The binder covers a broad, largely helical surface on the MAGE domain of human melanoma-associated antigen B18, where hydrophobic patches lie among charged side chains and loops. It is an 85-residue minibinder that makes most of its contacts through its first two helices. All structures and outcomes here are computed by modelling and comparing interfaces, not measured.

Target sequence: LNKKVVSLVHFLLQKYETKEPITKGDMIKFVIRKDKCHFNEILKRASEHMELALGVDLKEVDPIRHYYAFFSKLDLTYDETTSDEEKIPKTGLLMIALGVIFLNGNRAPEEAVWEIMNMMGVYADRKHFLYGDPRKVMTKDLVQLKYLEYQQVPNSDPPRYEFLWGPRAHAETSKMKVLEFVAKIHDTVPSAFPSCYEEA

Starting binder: MSRRRLIIAALIVAVAMYLRAEDDSEFRSYLLGEIRFFLLQLQGDSIFFGISEEELEEEIRRVLKEEGGYSDEQAEKTLSIIYGR

Predicted structure:
Amino acid sequence: LNKKVVSLVHFLLQKYETKEPITKGDMIKFVIRKDKCHFNEILKRASEHMELALGVDLKEVDPIRHYYAFFSKLDLTYDETTSDEEKIPKTGLLMIALGVIFLNGNRAPEEAVWEIMNMMGVYADRKHFLYGDPRKVMTKDLVQLKYLEYQQVPNSDPPRYEFLWGPRAHAETSKMKVLEFVAKIHDTVPSAFPSCYEEA
Amino acid sequence: MSRRRLIIAALIVAVAMYLRAEDDSEFRSYLLGEIRFFLLQLQGDSIFFGISEEELEEEIRRVLKEEGGYSDEQAEKTLSIIYGR
């Protein structure tokens, strides 16, 4: 049940961000599933955490269709602007990918990138609370935005793919910034990666 | 709500759950993993946009106090858990 409470909090946070309708049916279908007999307990616990973190109260506003809505306790508009930044690169994920690519000599086998992502709980074939469809984000969205290049390794049979930095990554960040982030992941300093440090 | 603010919200909730899970060491360990992951996302985003670690910490403190209603003491306790202090 504890992990279902966490999962429901993530679902509710996502709905709060997107301002999408929230129904009991969707909460059961996508989050609670087999534990639907515990729906009221899981929802109560998740709602308490939402109140603590955001100062909002989640209430059933249509008991016939089982719709829920958030109500601010301060009765103030939290954020009048729905950000179009959902179309902006998911920079935390991008920075991880750029780091893996840099550490692999500026081109990384797709498998090497996914190995690191998997260690962080991000899987190509699983929906993720922050990233939605990580395979699409990595191989389509970030490539379309020109932050990454995703290409077949020459002469590979069966076909294997690799990631490189895209032109927008080169323009909008730097190898030194990416190395700073990599060093932070490893609890060290950029100079602990001598080859990459000299290149940056 | 921006993606950055969503991650801050998720981070705050993870710490709150961590504090309430005193007798469940496996669940606390799971939540610490979540806390580290969310902090790393914010740090990567911050480095990308040239936001310092001090600015990130102050942003989280501001959210805790101004949006979450945390006291100074509660906010500092939350930050100490986030940063492993």
């Amino acid at each position: 049940l504890n992990k279902k409470v966490v999962s429901l909090v993530h679902f509710l946070l996502q709905k709060y961000e997107t301002k999408e309708p929230i129904t009991k049916g969707d909460m059961i279908k996508f989050v609670i599933r087999k534990d639907k007999c515990h729906f009221n307990e899981i929802l109560k616990r998740a709602s308490e955490h939402m109140e603590l973190a955001l100062g909002v109260d989640l209430k059933e506003v249509d008991p016939i269709r089982h719709y829920y809505a958030f109500f601010s306790k301060l009765d103030l508009t939290y954020d009048e602007t729905t950000s179009d930044e959902e179309k902006i690169p998911k920079t935390g994920l991008l920075m991880i990918a750029l780091g893996v690519i840099f550490l692999n000599g500026n081109r990384a086998p797709e498998e090497a990138v996914w190995e690191i992502m998997n260690m962080m709980g991000v899987y190509a074939d699983r929906k993720h609370f922050l990233y939605g469809d990580p395979r699409k984000v990595m191989t389509k969205d970030l490539v379309q935005l020109k932050y990454l290049e995703y290409q077949q390794v020459p002469n590979s049979d069966p076909p294997r793919y690799e990631f490189l930095w895209g032109p927008r990554a080169h323009a909008e960040t730097s190898k030194m910034k990416v190395l700073e982030f990599v060093a932070k992941i490893h609890d060290t300093v950029p100079s602990a990666f001598p080859s990459c440090y000299e290149e940056a | 709500m921006s993606r950055r603010r969503l991650i801050i919200a998720a981070l705050i909730v993870a710490v709150a759950m961590y504090l309430r899970a005193e007798d469940d060491s496996e669940f606390r360990s799971y939540l610490l993993g979540e806390i580290r992951f969310f902090l790393l996302q914010l740090q990567g985003d911050s480095i990308f946009f040239g936001i310092s670690e001090e600015e990130l910490e102050e942003e989280i403190r501001r959210v805790l106090k101004e949006e979450g209603g945390y006291s100074d003491e509660q906010a500092e306790k939350t930050l100490s858990i986030i940063y492993g202090r």

## Round 1: L6N/I47E/E67A

Binder L6 rests on target L13, E17 and F129, I47 sits against target M95 and F181, and E67 grazes target G55. L6N/I47E/E67A is likely a setback and is dropped. N6 keeps only target E17, while E47 pairs with target K184 but approaches the like-charged E180. Putting polar groups on hydrophobic patches is a plausible cause.

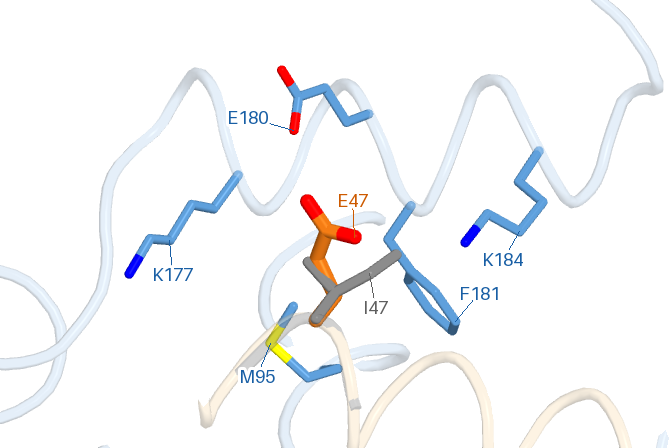
I47E beside target M95, E180 and K184, with the old side chain gray, the new one orange and target residues blue. Dashes in these pictures mark polar contacts in a single prediction; the text follows the consensus of the predictions, so the two can differ.

## Round 2: F27W/D45E

In binder helix 2, F27 touches target N2 and V6, and D45 hydrogen-bonds to target T91. According to the model, F27W/D45E likely enhances binding slightly, giving a new best design so far. W27 also reaches target K3, and E45 trades the hydrogen bond for packing. The larger ring may help, though neither substitution is tested alone.

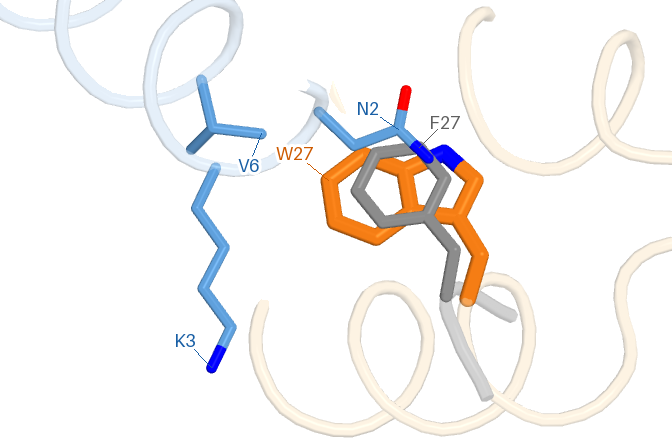
F27W beside target N2, K3 and V6.

## Round 3: R3Q/A9R/E45I

Binder R3 bonds to the target's L130 backbone but lies near its K90; A9 touches target L54, and E45 target T91. Predicted binding improves with R3Q/A9R/E45I, and all three carry forward. Q3 hydrogen-bonds to target I88 and T91, R9 adds a salt bridge to target E17, and I45 stays on T91. Relieving repulsion and adding a charge pair could both contribute.

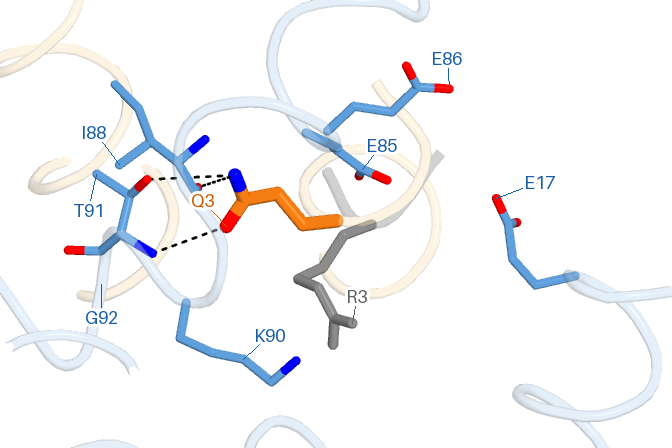
R3Q beside target I88, K90 and T91.

## Round 4: Q3R/R9K/W27Y

Binder Q3 bonds to target I88 and T91, R9 contacts target Y16, E17 and L54, and W27 covers target N2, K3 and V6. Q3R/R9K/W27Y is a predicted loss for binding and is discarded. R3 sits near target K90, K9 keeps the salt bridge but loses target Y16, and Y27 loses target K3. Repulsion and thinner packing may share the blame.

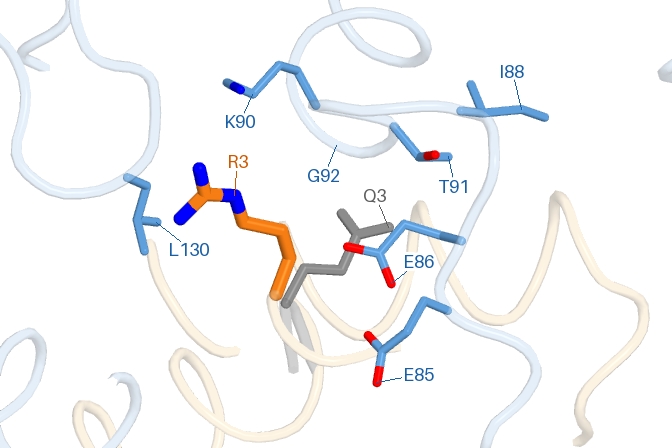
Q3R beside target E86, K90 and T91.

## Round 5: Q3R/R20K

Binder Q3 again starts at target I88 and T91, while R20, in helix 1, pairs with target E48 and leans on H49 and L52. The Q3R/R20K variant is modelled as a worse binder than the best design so far and is set aside. R3 again approaches target K90, and K20 retains only target H49, suggesting poorer charge matching at both sites.

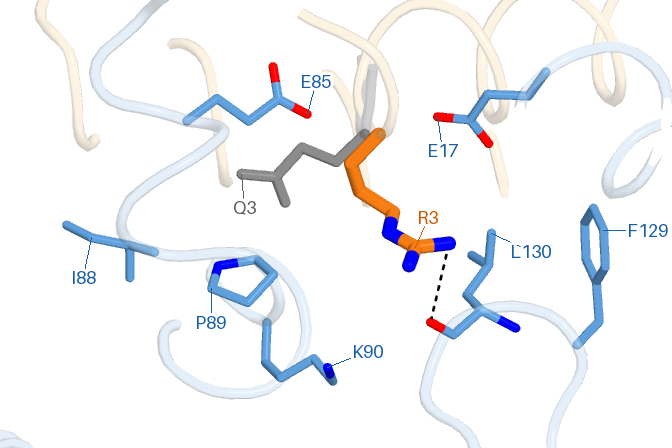
Q3R beside target E17, E85, K90 and L130.

## Round 6: S2N/F48W

Binder S2, in the opening loop, brushes target E17; F48, in helix 2, nestles among target I88, T91, M95 and T173. In the prediction, S2N/F48W seems to help binding, and both are kept. W48 additionally reaches target L94, L98, Y147 and E172. Binder N2 bonds to target E17 through its backbone, while Q3 loses its hydrogen bonds. Tryptophan's larger ring probably fills the pocket better, though its effect is not isolated.

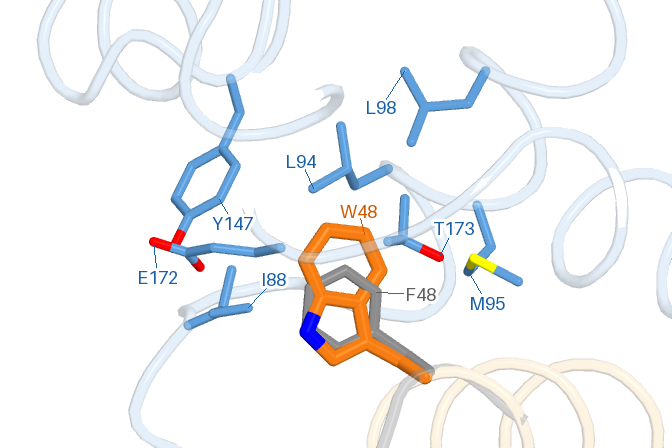
F48W among target L94, M95, L98 and Y147.

## Round 7: L19I/W27L/Y30E

Binder L19 has no lasting target contact, W27 covers target N2, K3 and V6, and Y30 touches that same K3. L19I/W27L/Y30E is likely a wash and is not adopted. I19 stays uninvolved, L27 keeps only target N2, and E30 hardly reaches K3. This patch apparently tolerates lighter packing.

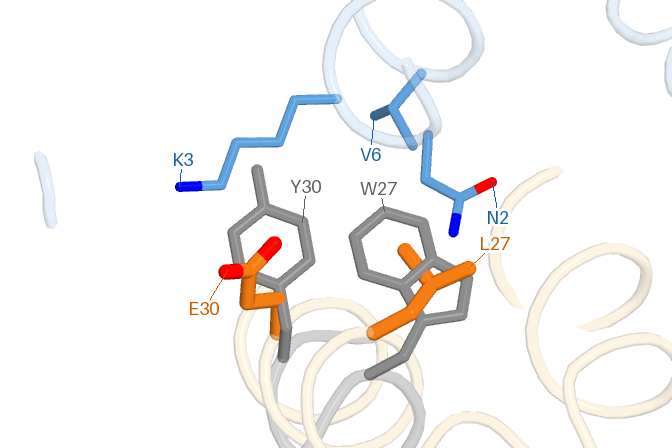
W27L and Y30E beside target N2, K3 and V6.

## Round 8: A10I/V13Y/W48G

Binder A10 faces target F129, V13 sits among target V9, H49, A53 and L54, and W48 fills the pocket around target M95. From what the model says, A10I/V13Y/W48G likely diminishes binding greatly, so it is dropped. The binder can no longer be placed reliably, leaving no contacts to read. Crowding under helix 1 and an emptied pocket are both possible causes.

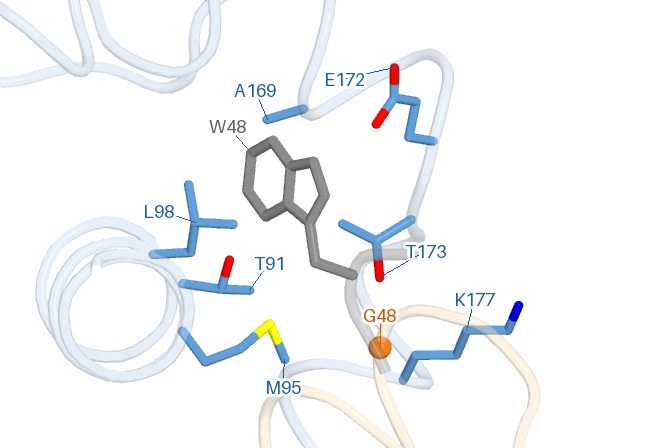
W48G with target M95, L98 and T173.

## Round 9: W27L/E66N

Binder W27 lies over target N2, K3 and V6, while E66, in helix 3, skims target L74 and L76. Computed binding is about unchanged for W27L/E66N, and the best design so far stands. L27 again touches only target N2, and N66 remains marginal, so a large ring at 27 looks dispensable.

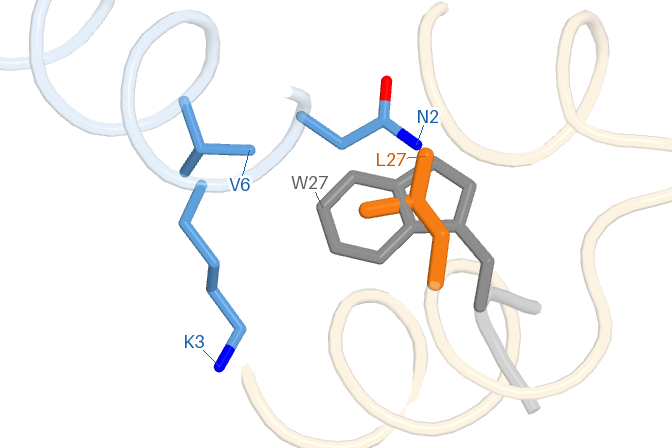
W27L beside target N2, K3 and V6.

## Round 10: Y18K/E66N

Binder Y18, in helix 1, makes no consistent target contact, and E66 only grazes target L74 and L76. Y18K/E66N is a large predicted loss for binding and is rejected. No dependable bound arrangement emerges. Since E66N is tolerated in round 9, suspicion falls on Y18K. Interface contacts do not explain this; the tyrosine may support the binder's own fold.

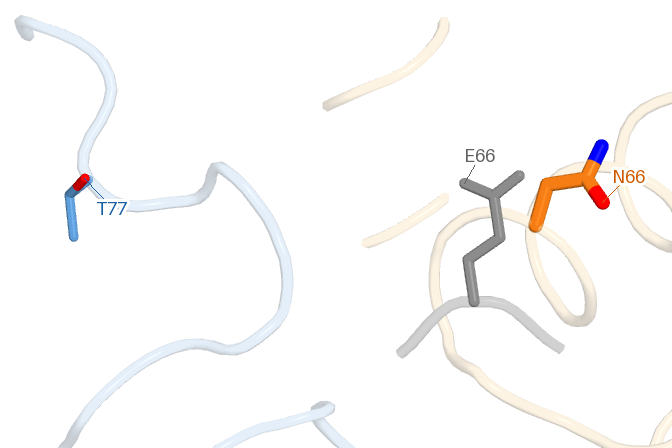
E66N beside target T77.

## Round 11: N2H/R4K/E66K

Binder N2 bonds through its backbone to target E17, R4 has no regular target partner, and E66 brushes target L74 and L76. The N2H/R4K/E66K variant is expected to bind slightly worse than the best design so far and is left behind. H2 adds a hydrogen bond to target T81, K4's backbone bonds to target E86, and K66 stays peripheral. These contacts do not explain the dip.

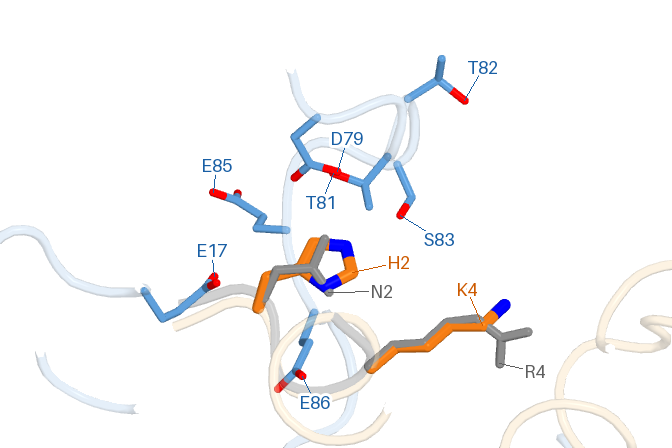
N2H and R4K beside target E17, T81 and E86.

## Round 12: R20W/Y30L/W48Q

Binder R20 pairs with target E48, Y30 touches target K3, and W48 occupies the target's M95 pocket. In the model, R20W/Y30L/W48Q seems to hurt binding badly and is discarded. W20 forfeits the salt bridge and L30 loses contact. Q48 makes hydrogen bonds but gives up target L94, L98 and Y147, and those bonds probably cannot replace hydrophobic burial.

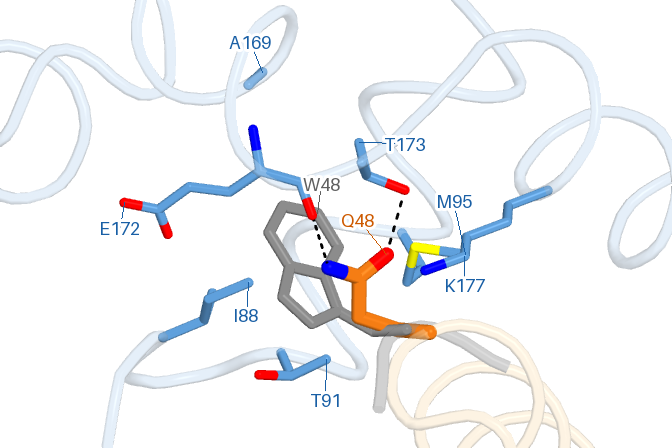
W48Q among target M95, E172, T173 and K177.

## Round 13: A16V/Y70M

Binder A16, in helix 1, just reaches target A53, on which the binder's loop residue Y70 rests. A16V/Y70M is likely a wash and is not kept. V16 now packs against A53 while M70 lets go, so the changes may offset each other.

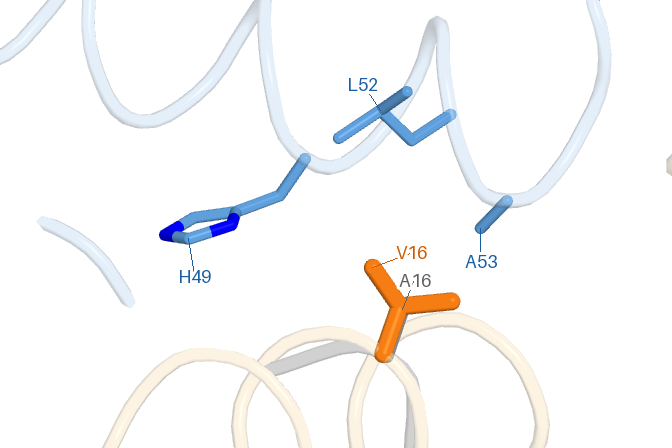
A16V beside target H49, L52 and A53.

## Round 14: R20K/I45T

Binder R20 contacts target E48, H49 and L52, and I45 rests on target T91. By the model's account, R20K/I45T likely has little effect on binding, and neither carries forward. K20 keeps the packing without the salt bridge, and T45 touches target I88 and T91. The bridge thus looks optional, which makes Q3R the likelier culprit in round 5.

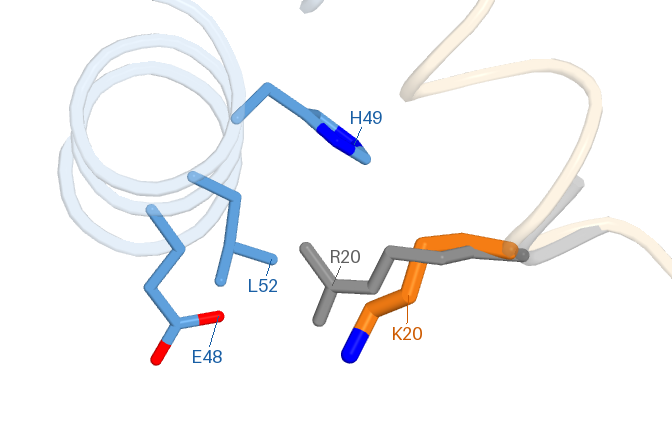
R20K beside target E48, H49 and L52.

## Round 15: Q41L/W48Y

Binder Q41 touches target G92 and bonds to Y131, while W48 reaches into the pocket as far as target L98. Modelled binding is essentially unchanged for Q41L/W48Y, which is not adopted. L41 loses the hydrogen bond; Y48 covers less of the pocket but bonds to target E172. An aromatic ring with a polar tip may be an adequate substitute.

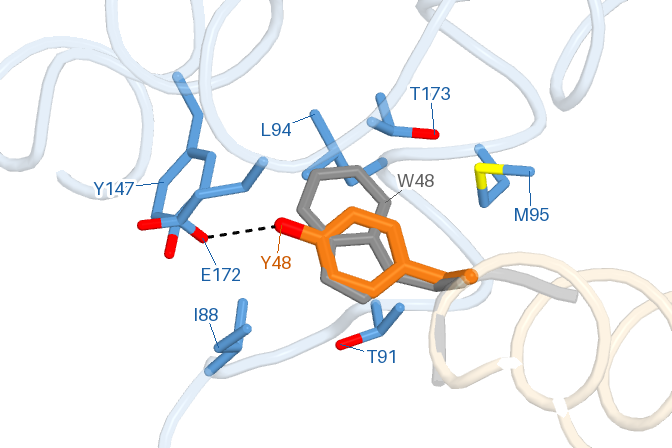
W48Y among target M95, Y147 and E172.

## What the target wants

The overall best is the round 6 design, carrying S2N/R3Q/A9R/F27W/D45I/F48W. It has a confidently modelled interface and is predicted to bind far better than the start.

Final binder: MNQRRLIIRALIVAVAMYLRAEDDSEWRSYLLGEIRFFLLQLQGISIWFGISEEELEEEIRRVLKEEGGYSDEQAEKTLSIIYGR

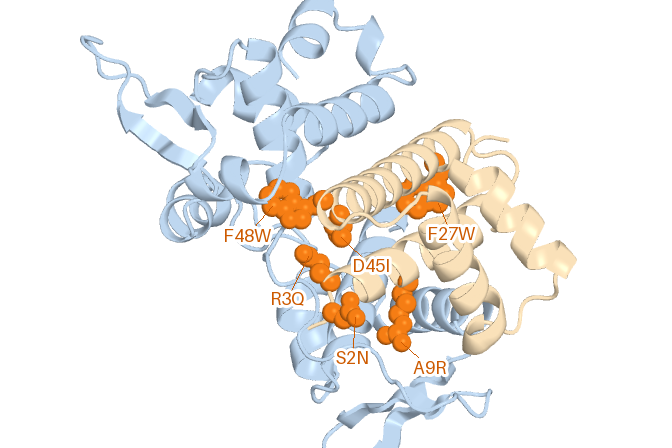
The final complex, with the target pale blue, the binder pale orange and side chains that differ from the start as orange spheres.

The predictions favor a large aromatic at binder position 48, in the pocket around target M95, with hydrophobic I47 beside it. Binder L6, F37 and F38 cover the target's loop around F129 and L130, although the two phenylalanines are never varied. Along helix 1, the favored designs keep compact A10 and V13, a neutral residue at 3 near target K90, and arginine at 9 opposite target E17. Binder positions 20, 27, 30 and 45 appear more forgiving.

Because substitutions always come in groups, the warnings are inferences. The predictions argue against glycine or glutamine at 48, polar replacements at 6 and 47, bulk at 10 and 13, and arginine at 3. They also favor keeping binder Y18, even though it has no steady contact with the target.